# Side-chain edits in a minibinder against an ATPase F subunit

The target was the F subunit of a vacuolar H+-transporting two-sector ATPase from Actinomycetes, or possibly one domain of it.

Target sequence: MGRVAVIGERDLVTGWSLAGALVCPAEDPEQVRRAWRDLGPEVTVVILTAAADRSLGSGRVGRPLTVVIPE

Starting minibinder sequence: SIEEHKVFLAGLIREMENAMRANGYSQEEVDEVADIVKNAASTAVKMVEALGSEKEKEELIAKQKGYFRTLVAAVIKRAEAQ

Predicted starting complex, target first:
Amino acid sequence: MGRVAVIGERDLVTGWSLAGALVCPAEDPEQVRRAWRDLGPEVTVVILTAAADRSLGSGRVGRPLTVVIPE
Amino acid sequence: SIEEHKVFLAGLIREMENAMRANGYSQEEVDEVADIVKNAASTAVKMVEALGSEKEKEELIAKQKGYFRTLVAAVIKRAEAQ
């Protein structure tokens, strides 16, 4: 079964555990890239804060599905 | 109530599925994403069921509704943008 993960600043992402998401706090671009690289293969949907989305740079097509939450 | 919450979450997921299909996702892609969101919703409901007080349950339900609305809206927005 697939999982939802969220990557972004701790204050913005911590509450997502209440919705069953795997919370991956990341405060700067290097932490975001590490969190992305370290995602397990079960993670098929990734929620990104706006800053995390910018840190990853290029638009993402395909897997995992990435979506950006508004600030 | 928990039963109303389950209905709410199922409705959000159905709305997401419909929007994805309308925007060029294959049924296989729609089912994969929907199953993932359904798993998160199931976990969320279990968290509510584990609470001992009705006040705590209602507070958690309200928070979860917000998170699932945000997730579904973000998926729909991405689907409409392709």

All structures and outcomes described here were predicted by computation, and none was tested by experiment.

## The target's loops and neighboring surfaces

Step 1 made two edits in the starting binder, E29R and T70I, and the calculation favored the pair. On binder helix 2, E29 had made no lasting contact with the target. R29 formed a hydrogen bond to the backbone of target G62, although it also brought a positive charge near target R63. On helix 3, I70 lay against target W16 and I69, as T70 had. Isoleucine plausibly suited these nonpolar partners better than threonine with its hydroxyl, but the edits came together and neither could be credited alone. This variant became the reference, the best design so far and the basis for further edits and comparisons.

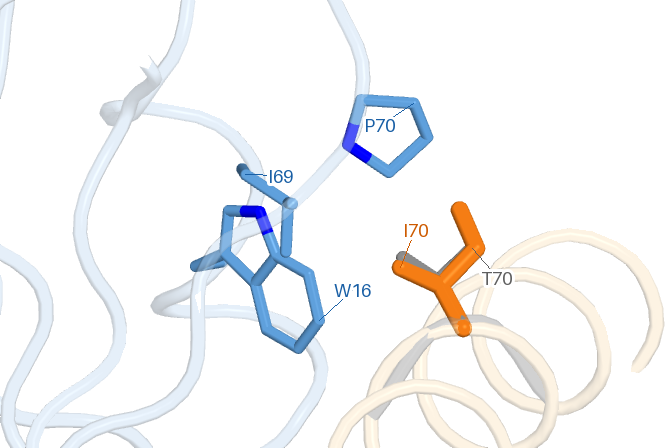
Binder edit T70I beside target W16, I69 and P70, with the old side chain in gray, the new one in orange and the target residues in blue. Dashes in these pictures mark polar contacts in a single prediction; the discussion ignores those that don't recur across predictions.

Step 2 combined N39F with M47Q and was strongly disfavored, so the reference stood. In the reference, binder N39 was hydrogen-bonded to the backbone of target G2. F39, whose side chain could not make that bond, rested on target M1 and R3. Binder Q47 retained the methionine's contact with target L18 and added a hydrogen bond to the backbone of S17. Farther away, binder E32 lost its salt bridge to target R63. The lost polar interactions may have outweighed the new one, but the cost could not be divided between the edits.

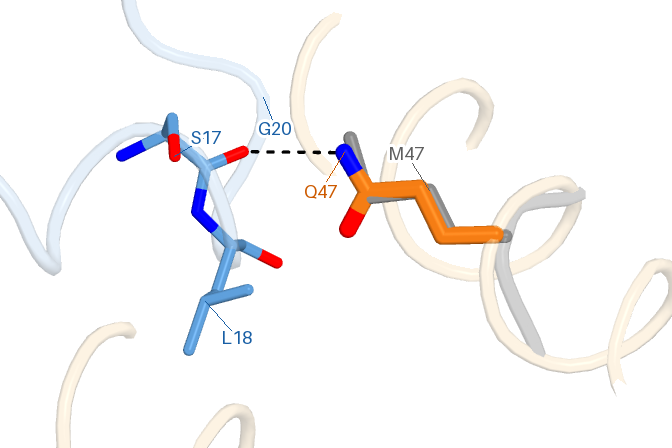
Binder edit M47Q with target S17, L18 and G20.

In step 3, E32W and N39L were made together, and the calculation disfavored them by a wide margin. Binder E32 had lain against target T44 and R63, pairing its negative charge with the arginine. W32 touched both and reached target L65, but could form no salt bridge. Binder L39 met target M1 in place of the hydrogen bond to G2. Steps 2 and 3 thus lost the same polar interactions, which suggested that added hydrophobic bulk was a poor substitute along these loops. Neither edit was kept.

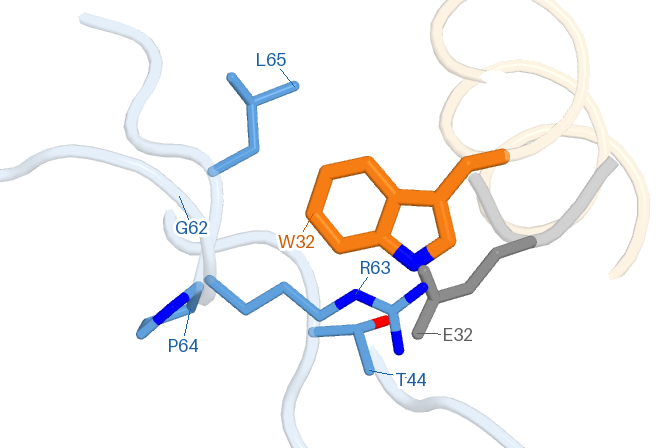
Binder edit E32W with target T44 and G62 through L65.

## Helix 3 across the target's helix and strand

Step 4, Y67M, was heavily disfavored and was discarded. The ring of binder Y67 had covered G15, W16 and A19 on a target helix. With methionine there, the binder could not be placed reliably on the target, so no new contacts could be read. A slender, flexible side chain may have filled this surface less well than the broad ring.

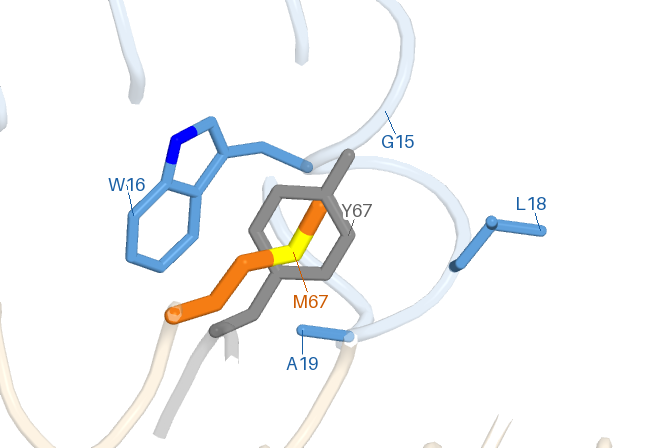
Binder edit Y67M with target G15, W16, L18 and A19.

Step 5 introduced Q64W, which the calculation also strongly disfavored. Binder Q64 had made a hydrogen bond to the backbone of target L18, whereas the tryptophan variant had no dependable predicted position on the target. Loss of the bond and crowding by the large indole were both possible causes. The reference kept Q64.

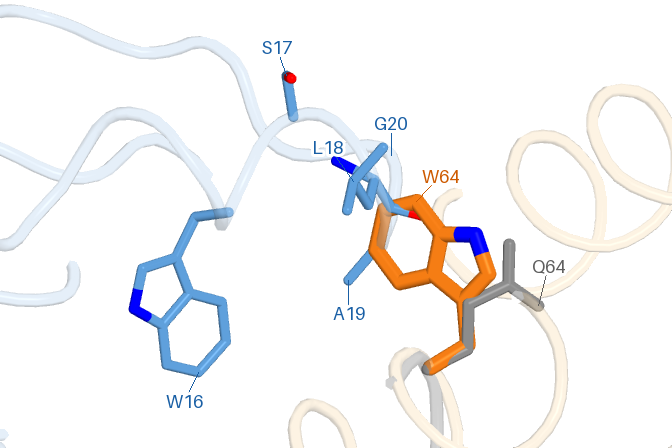
Binder edit Q64W, with the variant laid onto the earlier design's pose, near target W16 through G20.

The edit in step 6 was A74L, and it was favored. Binder A74 had reached only V67 on a target strand, while leucine extended across V67, V68 and I69. Its neighbors gave up some ground, as binder I70 no longer touched target I69, and binder V75 and R78 left target V67. The longer nonpolar side chain probably covered this hydrophobic stretch more effectively. L74 was carried into the new reference.

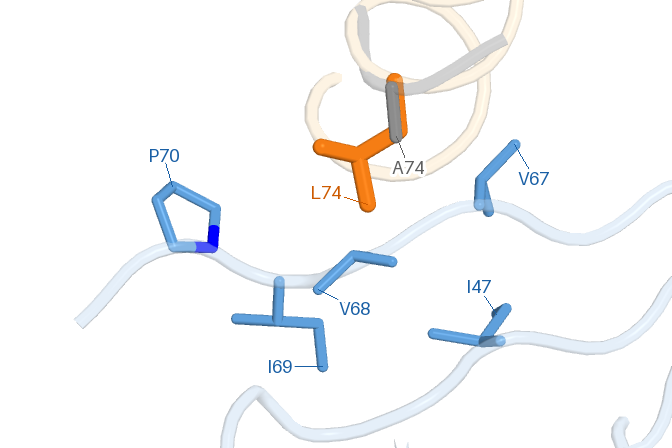
Binder edit A74L with target I47 and V67 through P70.

Step 7 changed the same position again, with L74Q, and was sharply disfavored. Glutamine stayed against target V67 and V68, exchanged I69 for P70, and formed a hydrogen bond to the V68 backbone. On helix 2, binder E32 lost contact with target T44, and binder I36 with target V4. Taking an amide out of water may have cost more than the hydrogen bond repaid, at least in this version of the binder, or the shifts on helix 2 may have mattered. Leucine remained.

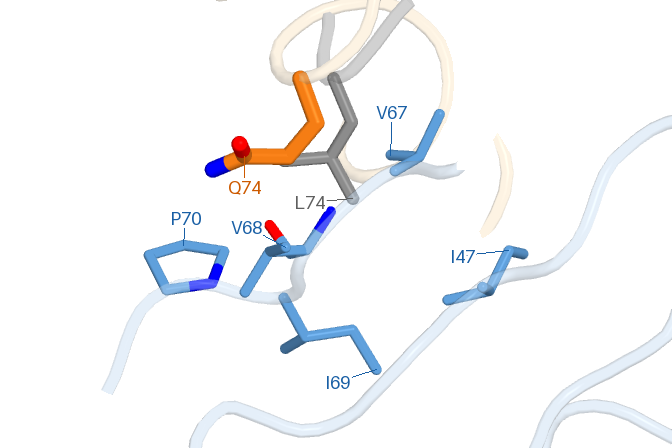
Binder edit L74Q with target I47 and V67 through P70.

## The sheet around target V4

Step 8 made the edit I36A, and the calculation favored it. Binder I36 had touched target G2, R3, V4, T44 and V45, of which alanine retained only G2 and R3. Around it, however, new contacts appeared: binder V33 met target V45, binder D35 hydrogen-bonded to the backbone of target G2, and binder A40 reached target G20. The branched isoleucine may have held helix 2 away from the surface, so that a smaller residue let its neighbors settle. A residue with many contacts was therefore not necessarily the best fit. The A36 variant became the reference.

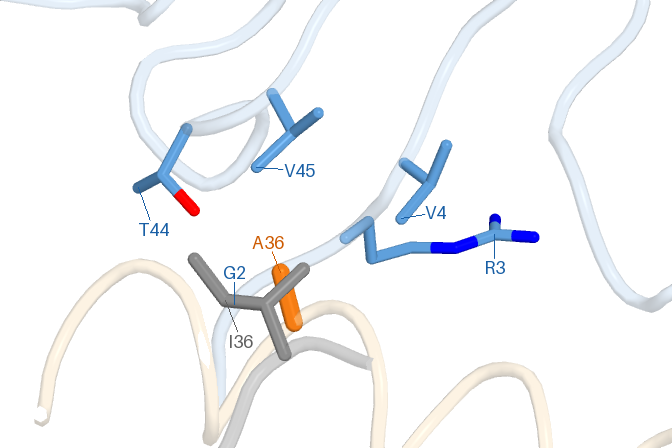
Binder edit I36A with target G2, R3, V4, T44 and V45.

Step 9 paired Q64Y with L71V and was disfavored, leaving the reference unchanged. Binder Y64 only grazed target L18, without the glutamine's backbone hydrogen bond. Binder V71 still met target W16 and I47 but, being shorter than leucine, no longer reached V4. Either loss could have been responsible. The result agreed with step 5 in suggesting that position 64 was a poor place for an aromatic ring.

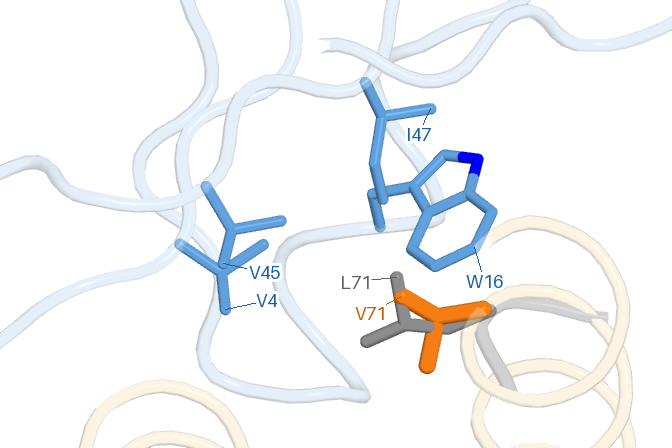
Binder edit L71V with target V4, W16, V45 and I47.

## The surfaces around target L18 and V67

Step 10, K63R, was neither favored nor disfavored. Binder K63 had only brushed target L18, and arginine lay against it more fully. The edit preserved a long, positively charged side chain, and the added contact apparently counted for little. It was not adopted.

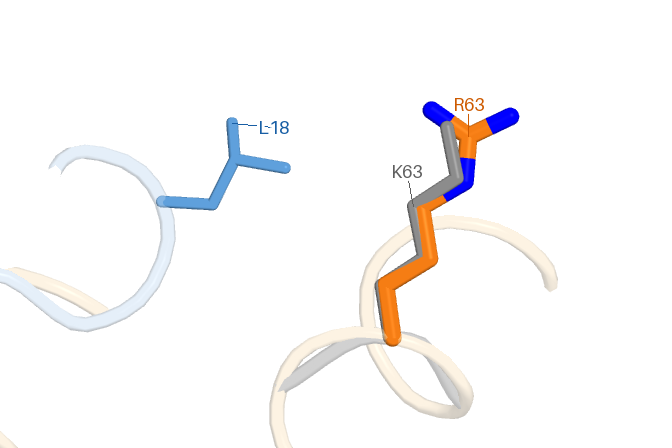
Binder edit K63R with target L18.

In step 11, Y67F and L74Q together came out about level with the reference, which was retained. Binder F67 covered target G15, W16 and A19 just as tyrosine had, suggesting that the hydroxyl was dispensable. Binder Q74 touched target V67 and P70, giving up the leucine's contacts with V68 and I69, while binder V75 regained target V67.

L74Q alone had been strongly disfavored in step 7, and the contacts did not explain the difference. Y67F might have compensated, or the intervening I36A edit might have made position 74 more tolerant. The earlier result was evidently no general rule against a polar residue there.

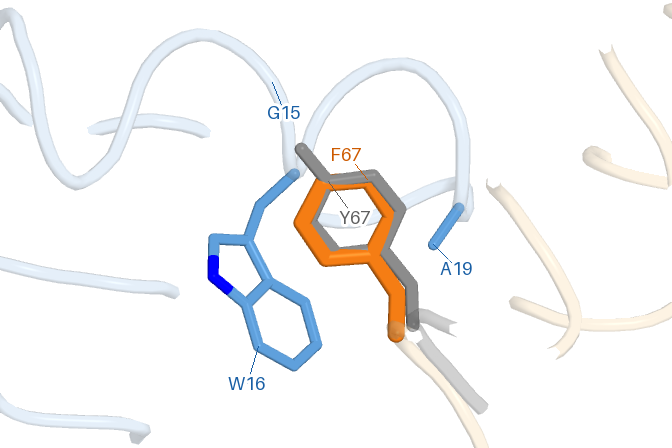
Binder edit Y67F with target G15, W16 and A19.

Step 12 tried L74I, and the calculation showed no real preference. Isoleucine held on to target V67 and V68 but not I69. Binder L71 also lost target V4, and binder V75 lost target L65. A nonpolar side chain of the same size appeared to serve despite its different branching, and the reference kept leucine.

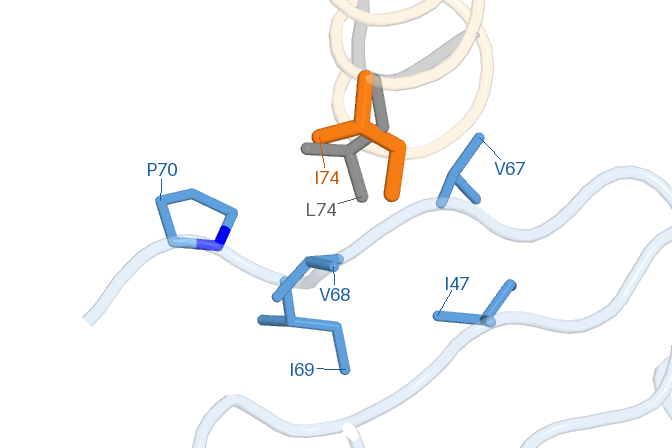
Binder edit L74I with target I47 and V67 through P70.

With A44L, step 13 left the outcome essentially unchanged. Binder A44 had touched only target A19, whereas leucine spread over L18, A19 and G20. Meanwhile binder T43 lost target G20, and binder M47 and L60 lost target L18, although binder K63 and Y67 gained it. The larger residue seemed mainly to redistribute contact over a surface already covered. It was not carried forward.

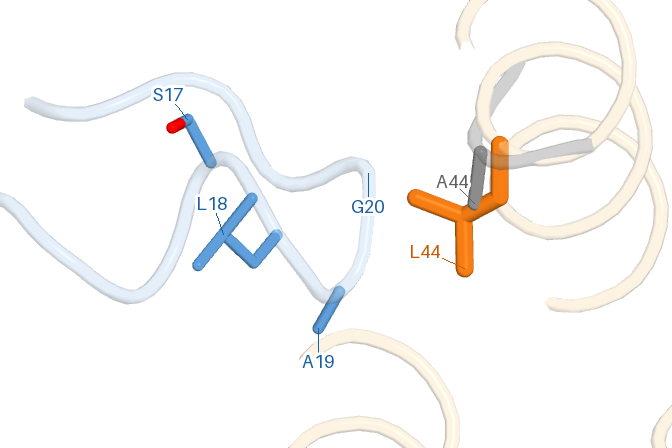
Binder edit A44L with target S17, L18, A19 and G20.

Step 14, F68Y, was about as favorable as the reference and did not replace it. The binder's ring stayed on target A19, and tyrosine added a hydrogen bond to that residue's backbone. Binder Y67 also gained a bond to the backbone of target G15, while binder A40 shifted from target G20 to V4 and binder L71 lost V4. Polar groups give up bonds to water when they pair at an interface, which may explain the lack of net gain.

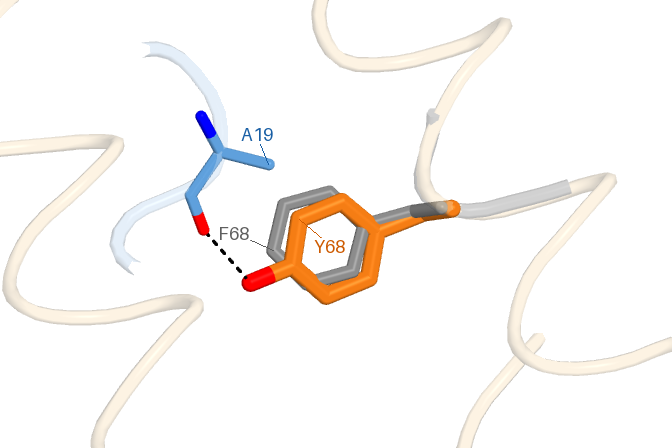
Binder edit F68Y with target A19.

Step 15 introduced Y67L, to which the calculation was largely indifferent. Leucine kept target W16 and A19 and exchanged G15 for L18, while binder L71 lost target V4. An aromatic ring was therefore not required at position 67 in this reference. Compact, branched leucine may have filled the site better than the methionine of step 4, but that edit had been made in an earlier reference, so the comparison was indirect. Y67 stayed.

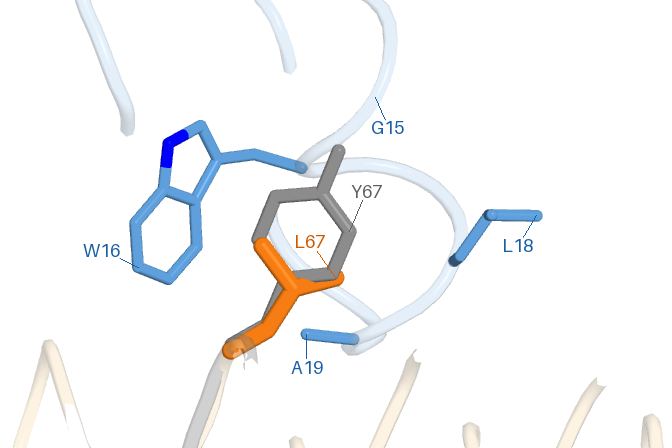
Binder edit Y67L with target G15, W16, L18 and A19.

## The loops at target G62 and G2

The edit in step 16, R29S, proved neutral and was not kept. Binder R29 had lain against target G62 and hydrogen-bonded to its backbone, while serine made no persistent target contact. That the interaction could be removed so cheaply hinted that T70I had supplied the gain in step 1, although T70I was never tested alone.

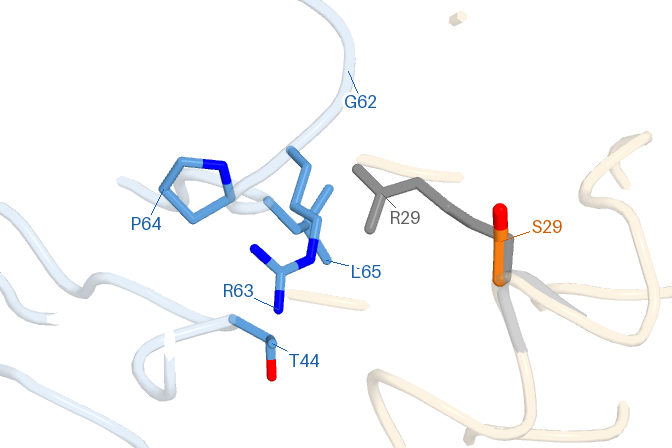
Binder edit R29S with target T44 and G62 through L65.

Step 17 reversed a charge with D35R, and the calculation favored neither version. Binder D35 had been hydrogen-bonded to the backbone of target G2, and arginine instead leaned on target M1. The position seemed tolerant of either charge, which also made that bond an unlikely sole explanation for step 8. The reference was unchanged.

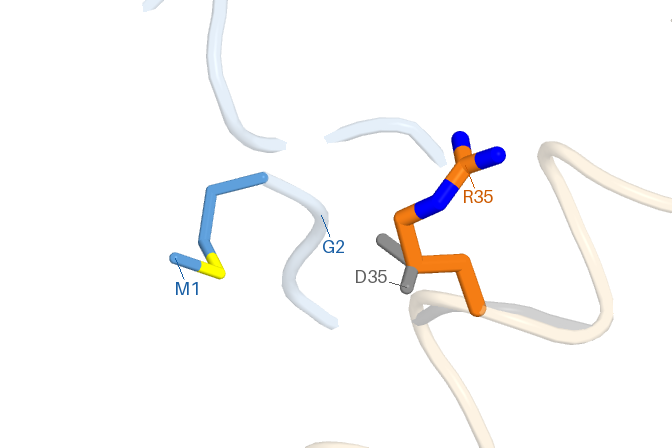
Binder edit D35R with target M1 and G2.

## The whole interface

The best design overall was the reference established in step 8, carrying E29R, I36A, T70I and A74L. The calculation strongly favored it over the starting binder, and its interface was predicted with confidence.

Final minibinder sequence: SIEEHKVFLAGLIREMENAMRANGYSQERVDEVADAVKNAASTAVKMVEALGSEKEKEELIAKQKGYFRILVALVIKRAEAQ

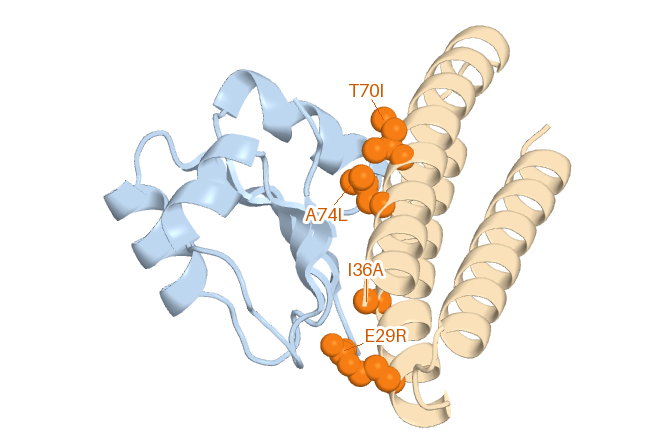
The final complex, with the target in pale blue, the binder in pale orange and the side chains that differ from the start as orange spheres.

Against this target, the predictions favored a hydrophobic face on binder helix 3, with positions 67, 70 and 71 gathered around target W16 and position 74 on the strand at target V67. Tyrosine or leucine served at 67, as did phenylalanine in a paired edit. Leucine was preferred to alanine at 74, and isoleucine did about as well. The support for I70 and L71 came from paired edits and was less direct. On helix 2, small alanine was preferred to isoleucine at 36.

The favored designs also kept polar links around that face: binder Q64 to the backbone of target L18, binder N39 to the backbone of target G2, and binder E32 to target R63. The predictions argued against aromatic residues at 64, methionine at 67 and, on the evidence of paired edits, large hydrophobic residues at 32 and 39. Glutamine at 74 was a risk that depended on the surrounding sequence. Binder positions 29, 35, 44, 63 and 68 accepted the alternatives tried, but extra contact there brought no predicted advantage by itself.